The target is cysteine–tRNA ligase from Mycobacteriaceae, possibly a single domain of it: MRPAELRYYLGSAHYRSMLEFSETAMQDAVKAYVGLEDFLHRVRTRVGAVCPGDPTPRFAEALDDDLSVPIALAEIHHVRAEGNRALDAGDHDGALRSASAIRAMMGILGCDPLDQRWESRDETSAALAAVDVLVQAELQNREKAREQRNWALADEIRGRLKRAGIEVTDTADGPQWSLLGGDTK

The starting design is a 66-residue minibinder: QLSKKERTRLKLKLFLKYQDPVEDAFEKLKEEFNGDVDSEEFADEFMRIIQIEYRRFQRDLAKIRN

Co-folded model of the target and the binder:
Amino acid sequence: MRPAELRYYLGSAHYRSMLEFSETAMQDAVKAYVGLEDFLHRVRTRVGAVCPGDPTPRFAEALDDDLSVPIALAEIHHVRAEGNRALDAGDHDGALRSASAIRAMMGILGCDPLDQRWESRDETSAALAAVDVLVQAELQNREKAREQRNWALADEIRGRLKRAGIEVTDTADGPQWSLLGGDTK
Amino acid sequence: QLSKKERTRLKLKLFLKYQDPVEDAFEKLKEEFNGDVDSEEFADEFMRIIQIEYRRFQRDLAKIRN
């Protein structure tokens, strides 16, 4: 479960009611959230950048009625259905209006699927995993070079990593790497 | 007396603020279980934490008079 999906789930019941604490309820919330995310990606693929617009009047009315988040979510999904129909009909302006409204409404609830806070977090984790695989391969080549007393190659490997923004530290447990200027992981 | 719009803004602020400790608890619990979020033990403990934070949130919202 991603952070944005968890935040969506927390709005699935009215605050005066009991929130259903079950794996099924959480899975249903994830499915609903992914449906919104998929719609926004469809629109972005067809028409380009989707900026947040304004919430619908019905969404605002739902929140003004004692913070009825479940009714506000129902309106969001109604707008998604309109947007999907617009895409199917080739009405790109209608689809963009729906997508922009959904971004605004989901943002008000703290879980806009296209908020950069989610993409940066997920993308950074995947990028670091890919970098680690590549850096470990270079560190193995550096170790082989040192074993063969090819000090020039070992220094070249370290230099390439440093030019890429990767610092190598030799420790008692072997070489370690970090990003230059990065915070502690 | 606060207007309806002002009450909505305050309730929404509390709703958004409530999400943070629940997310923090999820991440801490995930570390304790070494990333094994699919276990029945993880689900039971996380749901217990959600119930605690949700009741706290409900109490805070009840203080905002309609």

Two binder helices cover the site. Helix 1 lies along a nonpolar patch formed by target L6, L10, L67, V69, I108 and L109, and bordered by the charged R7, D64 and D66. Helix 2 follows the target loop from H14 to F21, which offers both side chains for packing and backbone groups for hydrogen bonding.

All structures and effects here come from comparing computer predictions, and none is measured. Each design adds substitutions to the incumbent, the best binder so far.

## Design 1: F15G and I50T

The predicted effect of F15G with I50T is strongly negative. In the incumbent, F15 on helix 1 sits against target G11, V69 and L109, while I50 on helix 2 meets target F21. The altered binder cannot be placed reliably on the target. Both substitutions remove nonpolar surface, and glycine also tends to destabilize helices, so either could be responsible. The starting design stays.

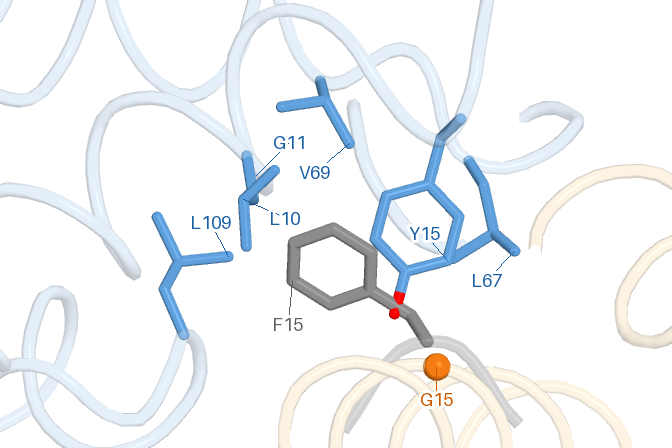
F15G is shown near target G11, V69 and L109, with the old side chain in gray, the new residue in orange and the target residues in blue. Only one of the repeated predictions is pictured each time, with dashes for its possible hydrogen bonds; the discussion ignores those that don't recur across predictions.

## Design 2: Y18W and E27L

With Y18W and E27L, both on helix 1, predicted binding is stronger, and the pair is carried forward. Tryptophan rests on target L10 as tyrosine does, while position 27 makes no lasting contact before or after. Elsewhere, binder F15 gains target L67 and binder I50 gains target L10, although binder Q19 loses its hydrogen bonds. The larger ring may seat the helices better on the nonpolar patch, but leucine could also help by favoring the helical fold. Neither can take sole credit.

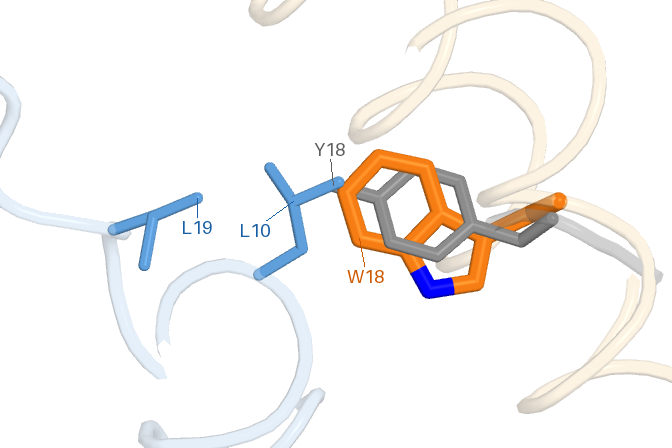
Y18W is shown with target L10 and L19.

## Design 3: E23R and F57H

Combining E23R and F57H makes predicted binding much weaker. Binder E23 on helix 1 touches target P3 and forms a salt bridge with target R7, and binder F57 on helix 2 leans on target Y15. After substitution, no dependable binding arrangement emerges. Arginine plausibly repels target R7, and histidine is a more polar partner for the tyrosine ring, but their effects cannot be separated. Both are discarded.

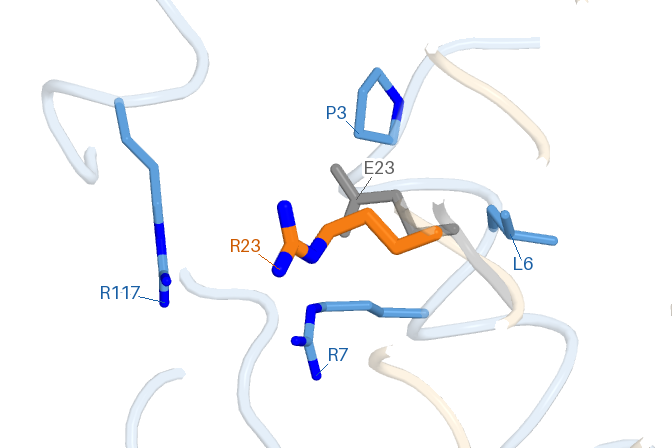
E23R is shown among target P3, L6, R7 and R117.

## Design 4: M47F

M47F leaves predicted binding about the same and is not kept. On helix 2, methionine contacts target F21, whereas phenylalanine also reaches target S22, E23 and M26. Meanwhile, binder Y54 loses its hydrogen bond to the backbone of target S17. Such losses may offset the broader packing: touching more of the target need not improve a design.

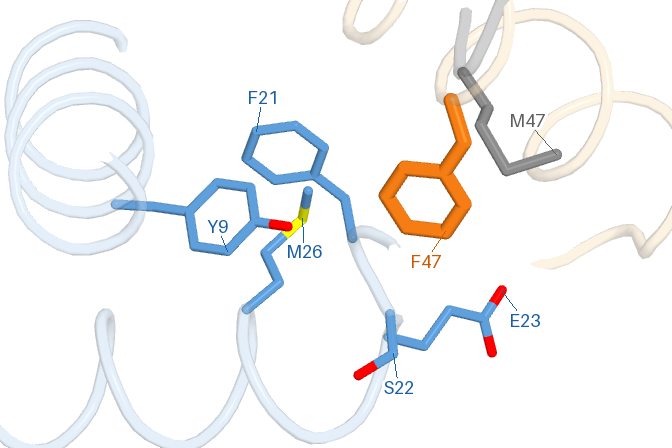
M47F appears beside target F21, S22, E23 and M26.

## Design 5: K11R

K11R has a positive predicted effect and joins Y18W and E27L in the incumbent. At this helix 1 position, both lysine and arginine form a salt bridge with target D66 and lie against target L67. The partners alone therefore do not explain the gain. Arginine's flat guanidinium group, which can donate several hydrogen bonds, may engage the carboxylate with better geometry.

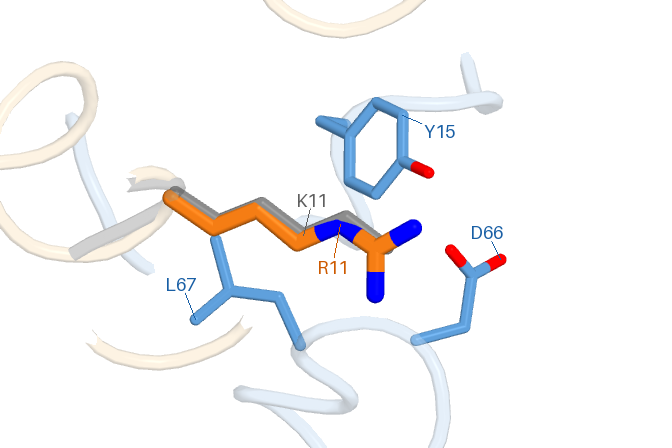
K11R is shown with target Y15, D66 and L67.

## Design 6: K4R and F46L

Together, K4R and F46L have an essentially neutral predicted effect, so the incumbent stands. Position 4, early in helix 1, stays against target D64. On helix 2, leucine gives up phenylalanine's contact with target L6 and only grazes target M1, which binder F26 now also contacts. The ring at position 46 seems dispensable, unless other changes mask its loss.

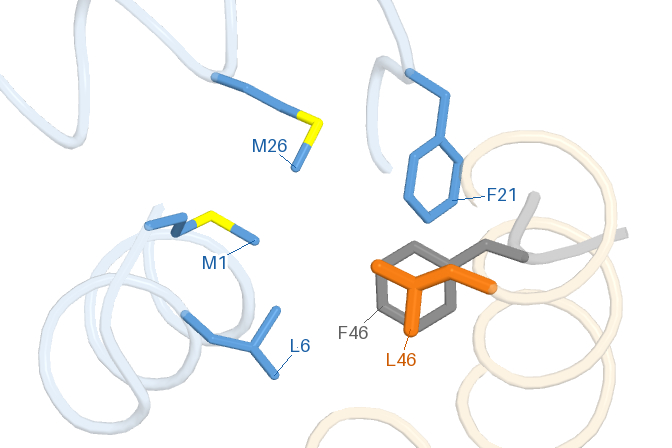
F46L is shown among target M1, L6, F21 and M26.

## Design 7: K4R and Y54D

Predicted binding is far weaker with K4R and Y54D, and the pair is dropped. Binder R4 only brushes target D64. On helix 2, the incumbent's Y54 hydrogen-bonds to the backbone of target H14 and S17 and nestles against target M18 and L19. Aspartate retains only the M18 contact. It is probably too short to span this loop, and its charge would be costly to shield from water.

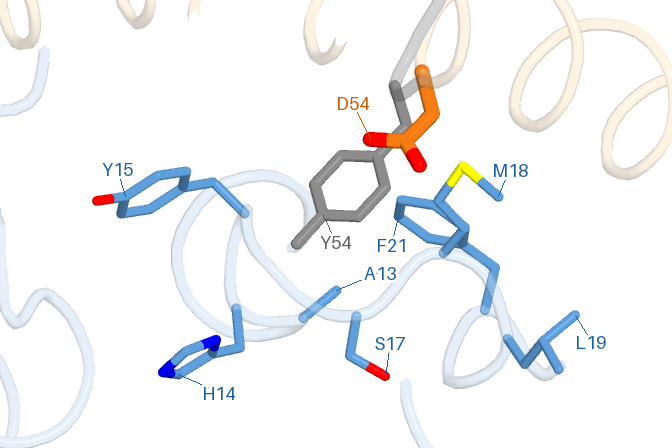
Y54D appears with target H14, S17, M18 and L19.

## Design 8: K4R

K4R alone makes no appreciable difference to predicted binding and is not adopted. Arginine preserves lysine's contact with target D64 and adds a hydrogen bond to that residue's backbone, perhaps worth little at the rim of the interface, where water competes. This result points to Y54D as the main cause of the loss in design 7.

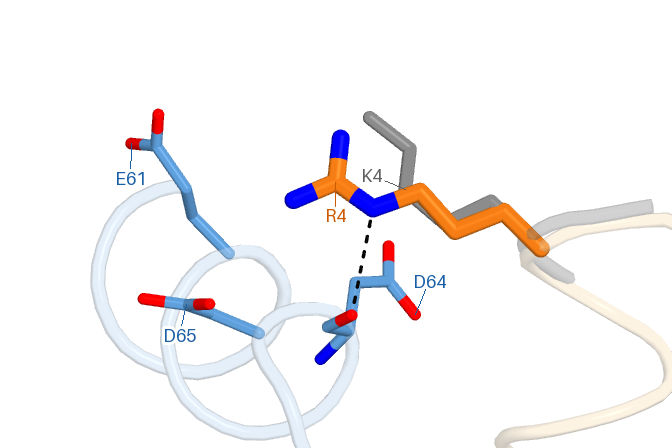
K4R is shown near target E61, D64 and D65.

## Design 9: V22L and Q58S

V22L and Q58S produce a large negative predicted effect. Position 22 on helix 1 contacts target L10 with either side chain. On helix 2, Q58 hydrogen-bonds to the backbone of target Y15 and S17, whereas the shorter serine scarcely reaches Y15. Losing those bonds is a likely cause, though crowding by leucine cannot be excluded. Neither substitution is retained.

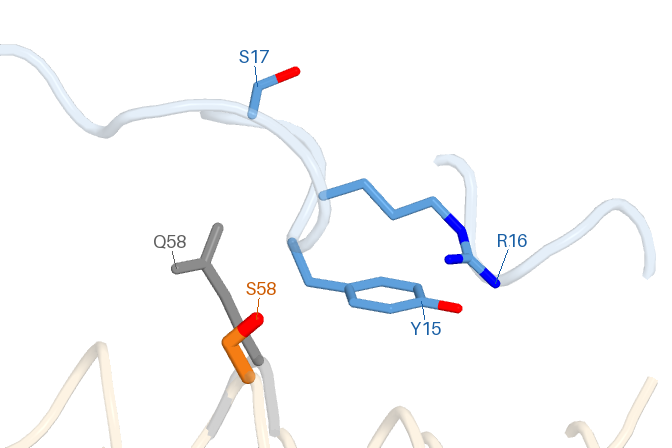
Q58S is shown beside target Y15, R16 and S17.

## Design 10: Q19L

Q19L weakens predicted binding sharply and is rejected. Both side chains lie against target R7 and L10, but farther along helix 1, binder K4 loses target D64, and binder T8 loses its packing with target L63 and its hydrogen bond to D64. A branched, nonpolar residue may fit poorly beside target R7 and shift the helix.

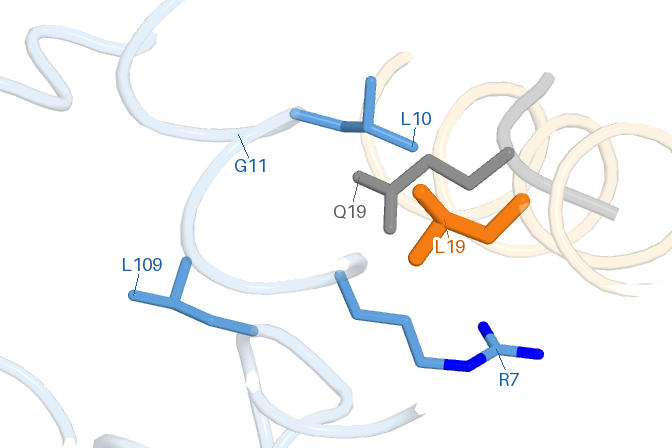
Q19L appears among target R7, L10, G11 and L109.

## Design 11: V37I

Predicted binding is essentially unchanged by V37I, and the incumbent remains. Valine, in the loop between the binder's helices, has no persistent target contact, and isoleucine merely skims target M1. The position seems too peripheral for an extra carbon to matter.

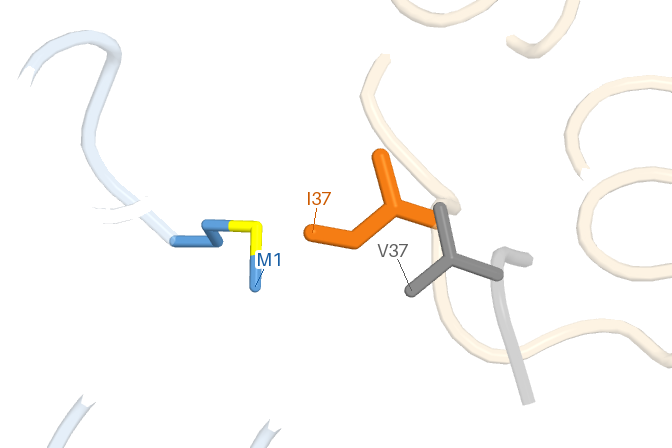
V37I is shown with target M1.

## Design 12: Q19Y

For Q19Y, the predicted effect is strongly negative, so glutamine stays. Tyrosine keeps the contacts with target R7 and L10 and adds hydrogen bonds to the backbone of target R7 and L109. However, binder D20 loses its salt bridge to target R7, and binder E23 and F26 lose target P3 and L6, respectively. Since leucine also fares badly, this position may need a slender, flexible polar side chain that lets the rest of helix 1 settle.

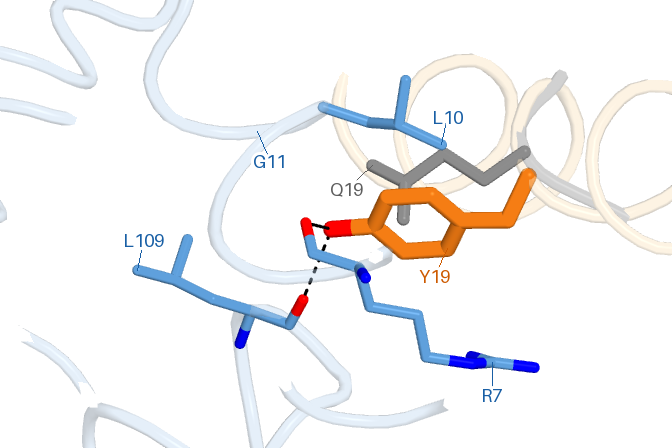
Q19Y is shown near target R7, L10, G11 and L109.

## Design 13: R11M and F57D

R11M with F57D gives much weaker predicted binding, and both are set aside. Methionine still touches target L67 but cannot replace arginine's salt bridge to target D66. Aspartate at position 57 loses the contact with target Y15 and finds no stable partner. Each helix thus gives up an interaction, and either loss could matter. Both designs that replace F57 fare badly, but neither isolates it.

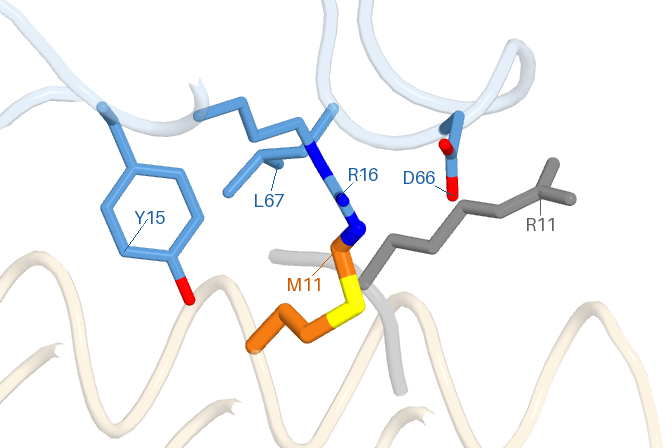
R11M appears with target Y15, R16, D66 and L67.

## Design 14: I50E

The predicted effect of I50E is negative, and isoleucine is retained. From helix 2, it contacts target L10 and F21. Glutamate touches both and also target L19, but all are nonpolar, so the cost of partly burying a charge probably outweighs the added contact.

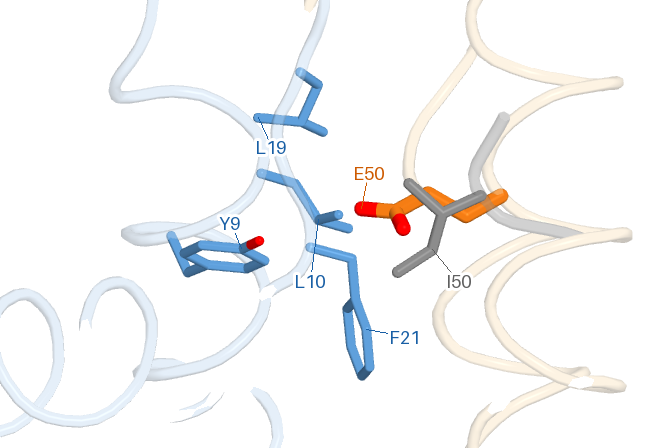
I50E is shown among target Y9, L10, L19 and F21.

## Design 15: L16I

With L16I, predicted binding holds level, and the incumbent is unchanged. Either isomer rests against target L109 from helix 1, suggesting that this nonpolar contact tolerates a change in branching.

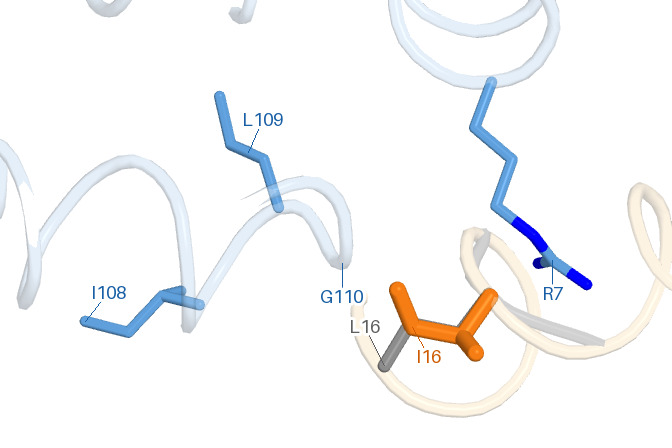
L16I is shown beside target R7, I108, L109 and G110.

## Design 16: E23Q

E23Q is about neutral in its predicted effect and is not taken up. Glutamine trades the salt bridge with target R7 for hydrogen bonds to R7 and to the backbone of target P3, while touching both residues. A negative charge therefore appears optional here. Glutamate and glutamine can both accept a hydrogen bond from target R7, which the arginine side chain of design 3 cannot.

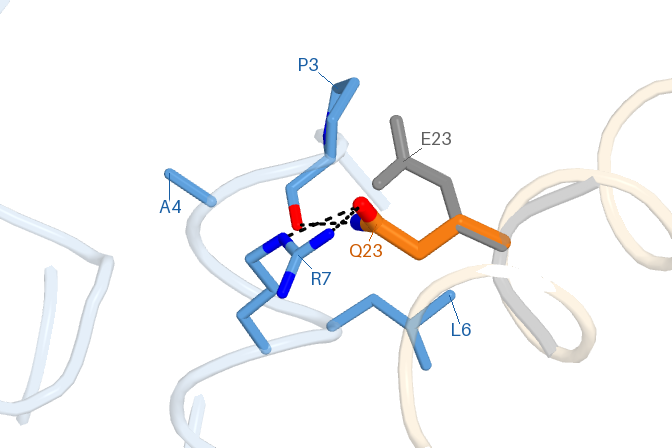
E23Q appears with target P3, A4, L6 and R7.

## The final design and what the target favors

The best overall is design 5, which carries K11R, Y18W and E27L and has much stronger predicted binding than the start: QLSKKERTRLRLKLFLKWQDPVEDAFLKLKEEFNGDVDSEEFADEFMRIIQIEYRRFQRDLAKIRN

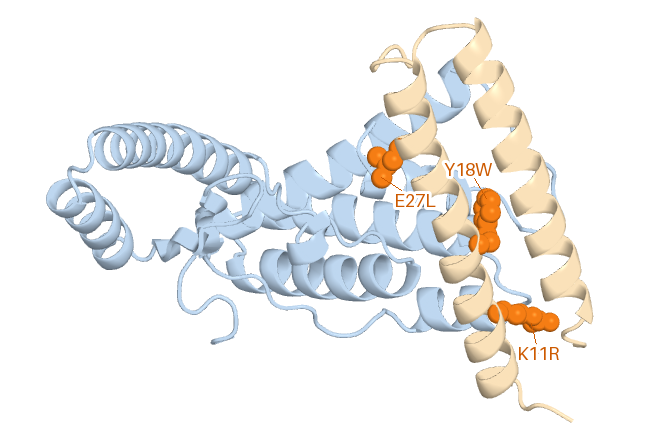
The final complex is shown with the target in pale blue, the binder in pale orange and the side chains of K11R, Y18W and E27L as orange spheres.

On binder helix 1, the predictions favor nonpolar packing flanked by polar partners. Arginine is preferred at position 11, opposite target D66. F15 covers the patch around target V69 and L109, and W18, favored together with L27, covers target L10. Near target R7, glutamine suits position 19, and either glutamate or glutamine serves at 23.

On binder helix 2, they favor a nonpolar residue at 50, facing target L10 and F21, and tyrosine at 54 to reach the backbone of the target loop. Paired substitutions also suggest keeping the ring of F57 and the long amide side chain of Q58 beside target Y15.

The predictions argue against acidic residues at binder positions 50 and 54 and against leucine or tyrosine at 19. Less certainly, they disfavor glycine at 15, a positive charge at 23 and loss of the charge at 11. The substitutions tried at 4, 16, 37, 46 and 47 offer no clear predicted gain, even where they add contacts.